Engineer: The target is a Pvc16 N-terminal domain-containing protein from Pseudonocardiaceae.

Target sequence: MITEVDDALCRLFGRQMPEGTVVRLDPPKPTWQTERPSNTIDLFLFGLQDDTGAPPQGEPVRRCELSYLVTARAEKIHEEHRLLDRALRTAMFSGTLPDDCMPAALAVTDQPVYLKIANTGPGSLWTSLGMPARAAFVMNVSVPVLPEAATNSRRNPRRVWETP

Starting minibinder: GRFLVLVEYDGRRVYVWRRVEGAEALSEAELARRLVEAAARVLGLRLADYTASAYREEDDPDGNSFLVRFRRRPQ

Folding the sequences together gives this model.
């Protein structure tokens, strides 16, 4: 479930970015202060919670809320802000994970994946990480969950090229 | 055309969007080769240090996704 959501979000966010933008899942690192990064969006999963809403009785599907810290990094501050603006708009206006980003493991539930900008900003998270704050937002992702992982055989991707 | 490349290297997974001009005139293997080279360049990976394999994902609704795996070459 978590890995499938990560991949789906990277697909969604990546396609909304300028060409050559890298989407990463790594946590913020102290080396960020000394790096000269290429254009990067970071989606750091830092929280998992059971959805606070009670499920209907007899409903086999439950919901999990995944919390991501979304940051952008670039060589120049104005480029960084442009990337972050694109990421913010992606989260705001997608509302749900589109069908063409929906992994098969989640599609079997026939329930949406919701994306919301969190009501609480990331300030306390930067403090907890022991890092200087930088522009970021928190995105909460509501994900349907089955009691047992749906059988989604990872299809064996077809090799089409290999280094000599 | 625009292609989404899922890259696996050194225990990491990243996504890179790349445009390839004239992609419709390239064989699948040649397109994949170009995407591997572009991904390596963006990520700062030296092909002298890594082998690479490229794959086509079966469940690609846009038909424009590749998986690239880099593995460190033996010393």
């Amino acid at each position: 479930m978590i890995t499938e959501v990560d991949d789906a979000l990277c697909r969604l966010f990546g396609r909304q970015m300028p060409e050559g933008t890298v989407v990463r899942l790594d946590p913020p690192k102290p080396t960020w202060q000394t790096e000269r990064p290429s254009n990067t969006i970071d989606l750091f999963l830092f929280g998992l919670q059971d959805d606070t809403g009670a499920p209907p009785q007899g409903e086999p599907v439950r919901r999990c809320e995944l919390s991501y810290l979304v940051t952008a990094r670039a060589e120049k501050i104005h480029e960084e802000h442009r990337l972050l603006d694109r990421a913010l708009r992606t989260a705001m206006f997608s509302g749900t994970l589109p069908d063409d980003c929906m992994p098969a493991a989640l599609a079997v539930t026939d329930q949406p994946v919701y994306l919301k900008i969190a009501n609480t900003g990331p300030g306390s998270l930067w403090t907890s990480l022991g890092m200087p704050a930088r522009a970021a937002f928190v995105m909460n992702v509501s994900v349907p969950v089955l009691p047992e992982a749906a059988t989604n055989s990872r299809r064996n991707p077809r090799r089409v090229w290999e280094t000599p | 055309g625009r292609f989404l490349v899922l890259v696996e290297y050194d225990g990491r997974r990243v996504y890179v969007w790349r445009r390839v001009e004239g992609a419709e005139a390239l064989s699948e293997a040649e397109l994949a080769r170009r995407l591997v080279e572009a991904a390596a360049r963006v990520l700062g990976l030296r092909l002298a240090d890594y082998t690479a394999s490229a794959y086509r994902e079966e469940d690609d609704p846009d038909g424009n996704s590749f998986l690239v795996r880099f593995r460190r070459r033996p010393q």

Analyst: All structures and outcomes here come from a prediction model rather than measurement, and real binding may differ.

Engineer: How would you classify the effect of the binder swaps V14D+S65E on binding?

Analyst: Predicted binding increases, so both carry forward. On strand 2, D14 keeps valine's packing against target V22 and R24 and adds a salt bridge to R24. On strand 4, E65 turns a hydrogen bond to target R11 into a salt bridge. Both acids complement arginines, so either could be responsible.

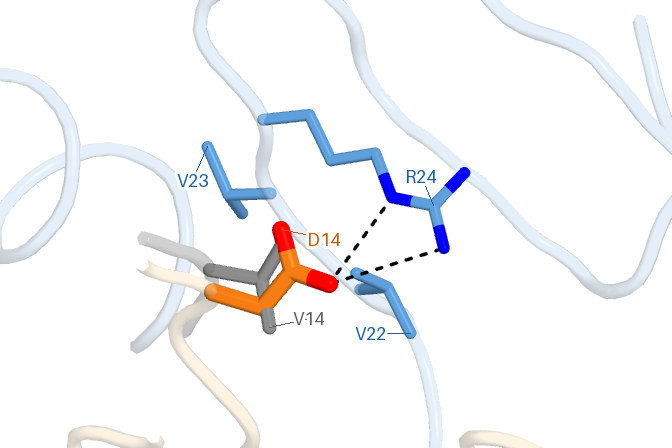
V14D, with the old side chain gray, the new one orange, and target V22, V23 and R24 blue. Throughout, dashed lines are the polar contacts of just the one model drawn; only those that persist from model to model count as bonds in the text.

Engineer: Would R33F+A54Y make binding worse or better?

Analyst: Far worse, in the prediction. R33 on helix 1 rests against target W161, and A54 on strand 3 pairs with the backbone of target V160 and W161. The variant cannot be placed reliably, so crowding by the new rings is only a guess.

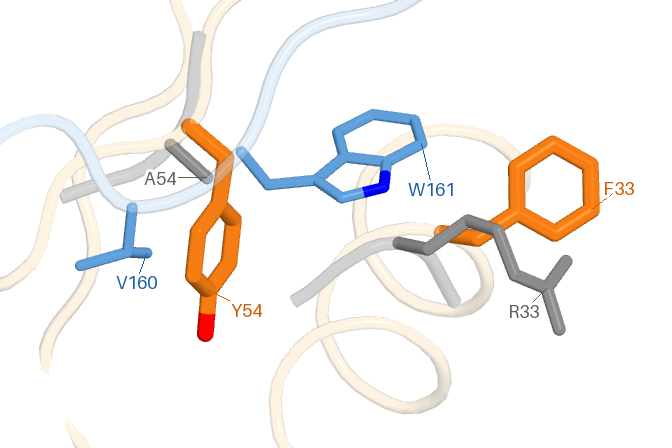
R33F+A54Y with target V160 and W161.

Engineer: Briefly: R19K and binding?

Analyst: Little predicted effect, so R19 stays. Lysine keeps this strand 2 position's backbone hydrogen bond to target E19 but loses the packing there, while binder W17 loses its hydrogen bond to target G14. Neither loss appears costly.

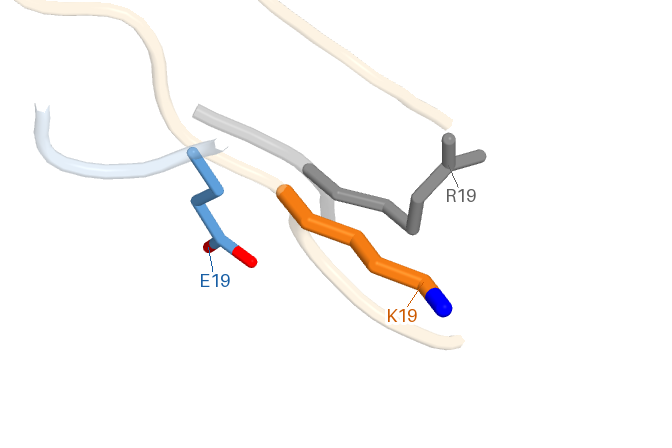
R19K with target E19.

Engineer: What is the expected outcome of E65D?

Analyst: Probably unchanged binding, and E65 remains. The shorter acid still forms the salt bridge with target R11, suggesting that charge matters more than reach here.

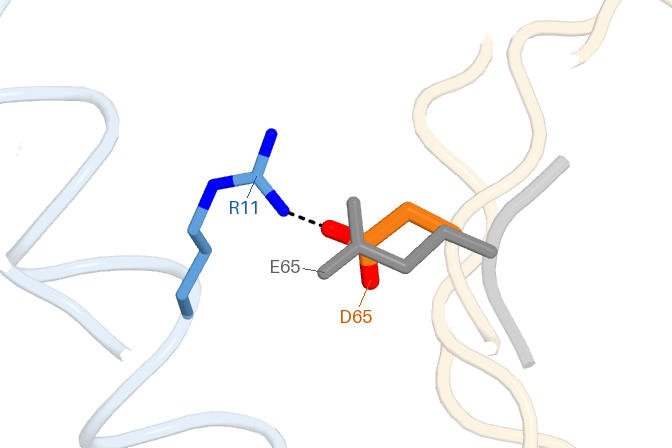
E65D with target R11.

Engineer: Is R2K+A54E predicted to improve on the best design so far?

Analyst: No, a step backward. On strand 1, K2 keeps a hydrogen bond to the backbone of target R15 but loses arginine's packing there and its bond to target M17. E54 retains the backbone pairing and adds packing against target V160. A charge beside that hydrophobic residue may be costly, though neither swap is isolated.

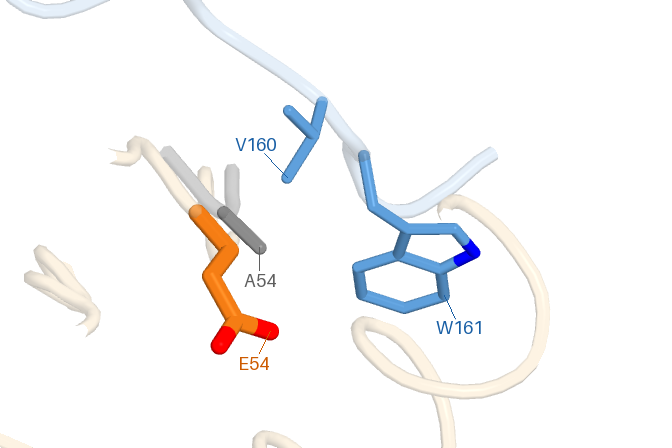
A54E with target V160 and W161.

Engineer: Before I order W17A+E57F, does it hurt binding?

Analyst: No, it is predicted to help greatly, and both swaps are kept. On strand 2, A17 gives up tryptophan's contacts with target G14 and R15, but its backbone now pairs with target T21 as well as G20. Loop residue 57, previously without a steady partner, lies against target R155 and P157, and binder E65 gains a salt bridge to R155. Closer strand pairing, the new ring's packing, or both could explain it.

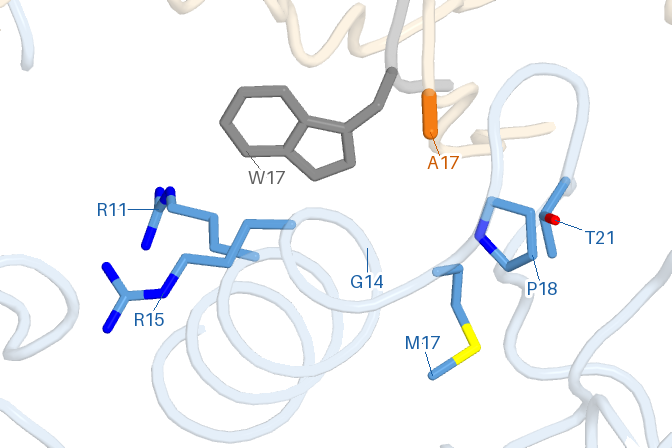
W17A with target G14, R15, T21 and nearby residues.

Engineer: Does F57T+E58Q leave binding increased, decreased or unchanged?

Analyst: Decreased, as modelled. T57 only grazes target R155, where phenylalanine covered R155 and P157, and Q58 loses glutamate's contact with target N156. Binder E65 also loses its bridge to R155. The loop seems to lose its hold.

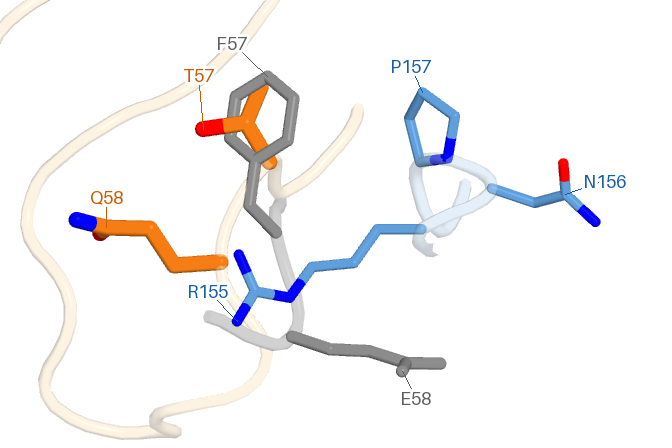
F57T+E58Q with target R155, N156 and P157.

Engineer: Hypothetically, would Y55W+E58D bind worse or better?

Analyst: Neither, by prediction, so neither swap is kept. On strand 3, tryptophan covers target P157, R158 and R159 as tyrosine does. D58 exchanges packing against target N156 for a salt bridge with R158, with no evident net gain.

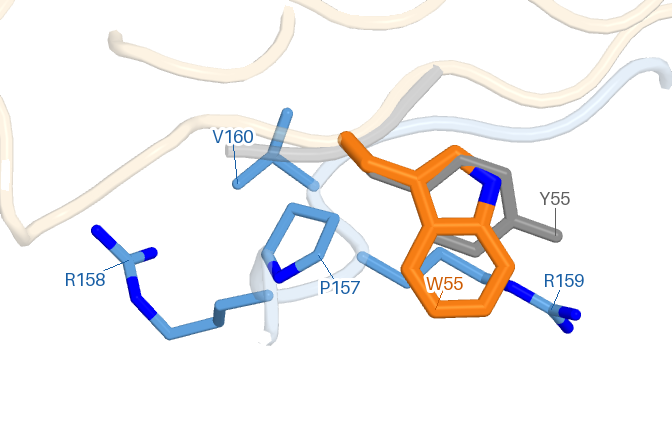
Y55W with target P157, R158, R159 and V160.

Engineer: In short, what does R56Y+F57M do to binding?

Analyst: It impairs predicted binding. Y56 on strand 3 keeps the backbone pairing with target R158 but loses arginine's contact with target V160. M57 still touches target R155 and P157. Flexible methionine may fit there less well than a flat ring, but either swap could be responsible.

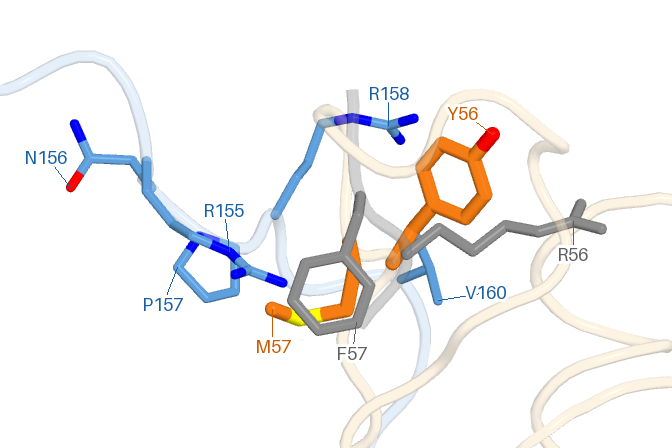
R56Y+F57M with target R155, P157, R158 and V160.

Engineer: What should I expect from A29W+V36W?

Analyst: Probably greatly diminished binding. On helix 1, W29 presses against target W161, which alanine hardly reaches, and W36 touches target T163 as well as W161. Meanwhile, binder E65 loses its bridge to target R11, and binder R19 its packing with target E19. The bulky rings may shift the binder at the expense of other contacts.

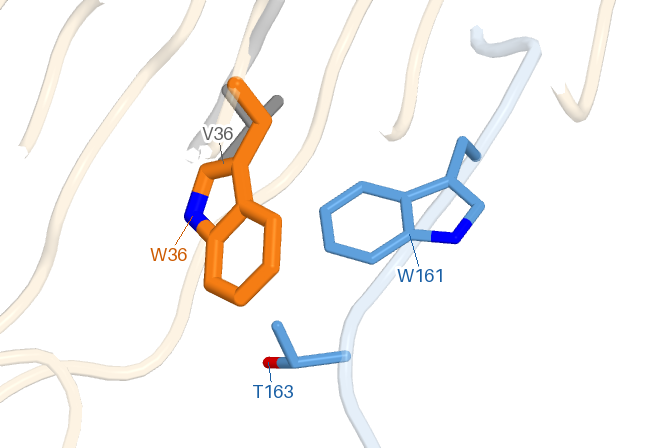
V36W with target W161 and T163.

Engineer: Would R2E+A52G be an improvement on the best design so far?

Analyst: No, a predicted step backward. E2 loses arginine's hydrogen bonds to the backbone of target R15 and M17. G52 preserves the backbone bonds to target T163, though glycine may loosen strand 3. New contacts elsewhere, including binder S53 with target E162, apparently don't compensate.

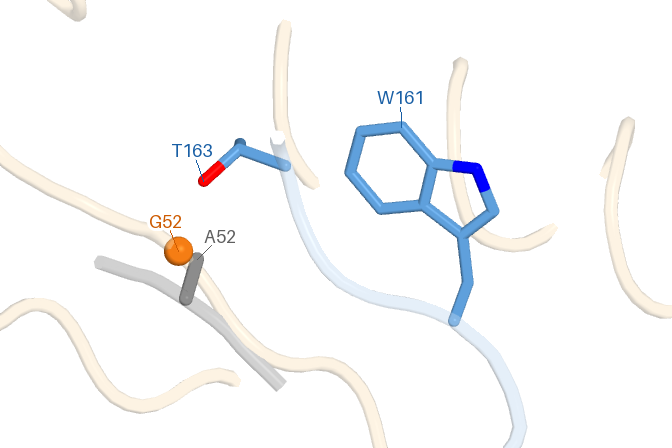
A52G with target W161 and T163.

Engineer: Before V16D goes on the order sheet, does it hurt binding?

Analyst: Yes, predicted binding suffers badly. Valine only brushes target T21 and V22, and aspartate G20 and T21, so direct contacts don't explain it. Aspartate is charged and a poor strand former, and may unsettle strand 2.

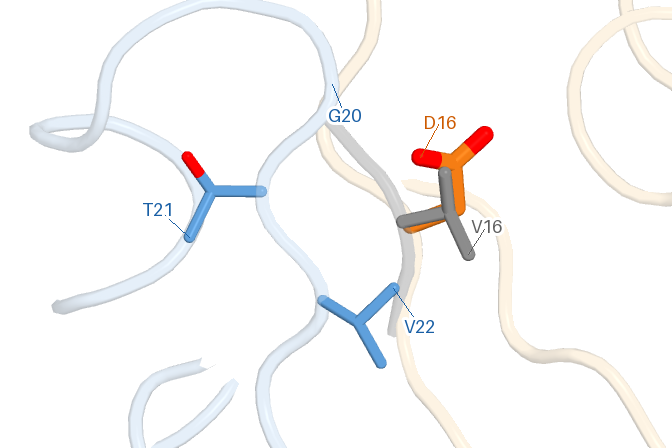
V16D with target G20, T21 and V22.

Engineer: How would you classify A17Y+R33V?

Analyst: Predicted binding is sharply decreased. Y17 lies against target G14 and R15, as tryptophan did, and loses alanine's backbone pairing with target T21. Binder L4 also loses touch with G14. V33 maintains the contact with target W161, so I suspect the ring at 17 of hindering strand pairing.

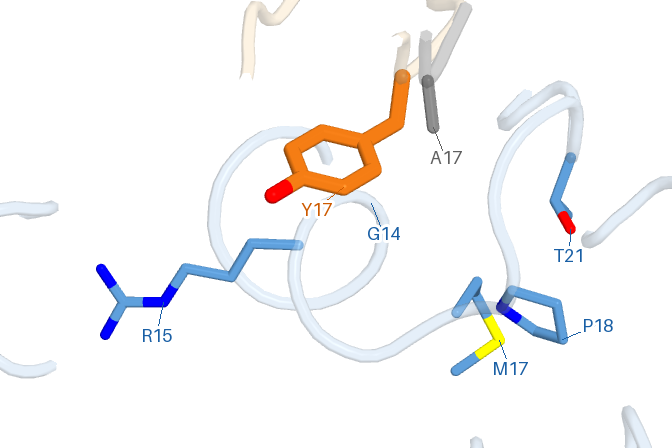
A17Y with target G14, R15, M17, P18 and T21.

Engineer: Would D60S make the binder worse or better?

Analyst: Better, as computed, and it carries forward. In this loop, aspartate has no steady target contact and serine only skims target R155. However, binder E58 gains a salt bridge to target R158, and binder P61 settles against target D100. Removing a charge from this acidic loop may let it sit more favorably.

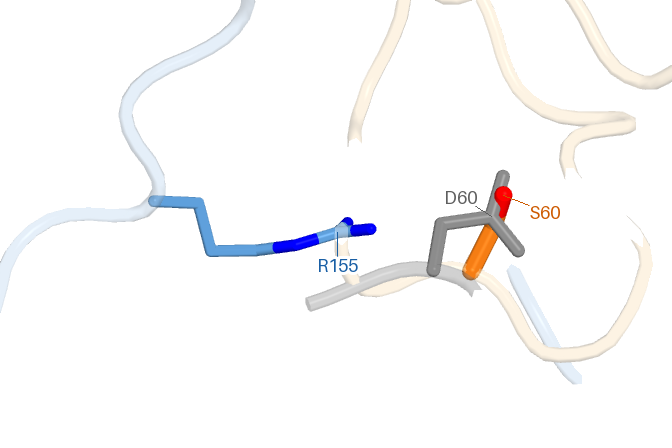
D60S with target R155.

Engineer: Briefly: R2Q+R33V?

Analyst: Essentially no effect on predicted binding, so both arginines stay. Q2 loses the hydrogen bonds to target R15 and M17, while V33 still meets target W161. This tolerance suggests that A17Y drove the loss when paired with R33V, and that binder R2's bonds are dispensable.

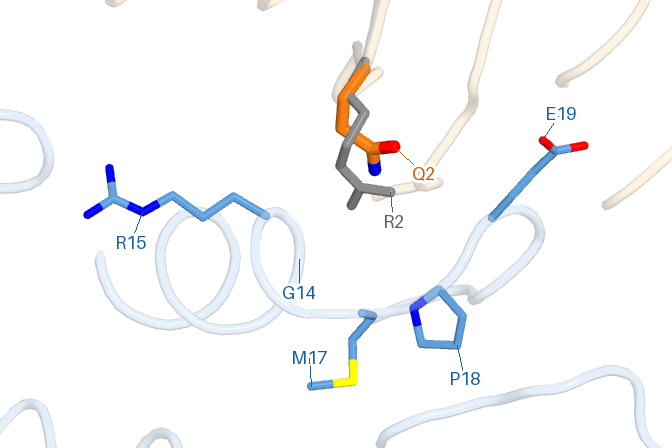
R2Q with target R15, M17 and nearby residues.

Engineer: What is the expected outcome of R18V+S53T?

Analyst: Probably improved binding, and both are kept. V18 on strand 2 gives up a salt bridge and packing with target E19. T53 on strand 3 rests against target R159, whereas serine only grazed W161 and E162. Both new residues are beta-branched and may steady their strands, but their contributions can't be separated.

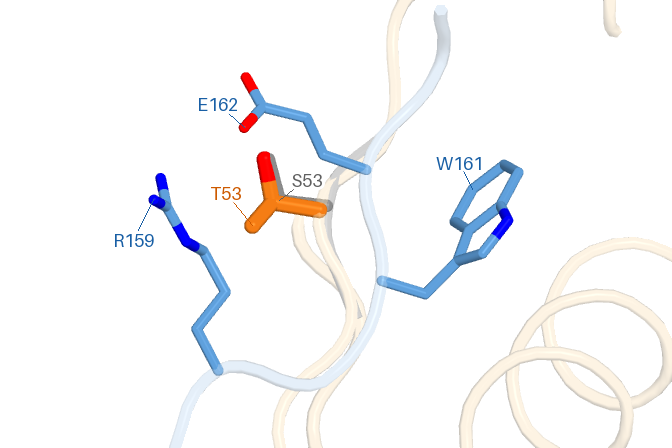
S53T with target R159, W161 and E162.

Engineer: Which design is best overall?

Analyst: The one carrying V14D+W17A+R18V+S53T+E57F+D60S+S65E. It is predicted to bind far better than the start, with a confidently modelled interface.

Its sequence: GRFLVLVEYDGRRDYVAVRVEGAEALSEAELARRLVEAAARVLGLRLADYTATAYRFEDSPDGNEFLVRFRRRPQ

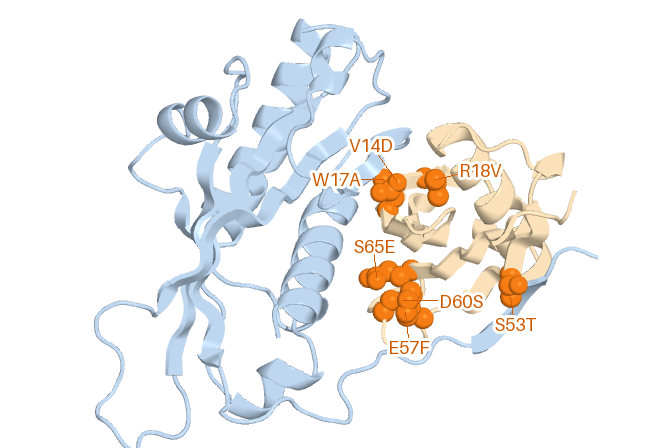
The final complex, with the target pale blue, the binder pale orange and side chains that differ from the start as orange spheres.

Engineer: What does this target want from a binder?

Analyst: The predictions favor backbone pairing along two stretches: binder Y15 and A17 with target G20, T21 and V23, and binder A52, A54 and R56 with the target segment from R158 to T163. They favor a small side chain at binder position 17, valine at 16, and probably alanine at 52 and 54. Valine at 18 and threonine at 53 do well together.

Around that pairing, binder A32, R33 and V36 meet target W161, an aromatic at 55 covers target P157 to R159, and phenylalanine at 57 lies against target R155 and P157. Acids at binder positions 14 and 65 complement target R24 and R11, while serine is preferred to aspartate at 60.

The predictions argue against aspartate at binder position 16. With less certainty, because the swaps come in pairs, they also disfavor a large ring at 17, bulk or charge at 54, glycine at 52, replacing F57 with threonine or methionine, and tryptophans at both 29 and 36.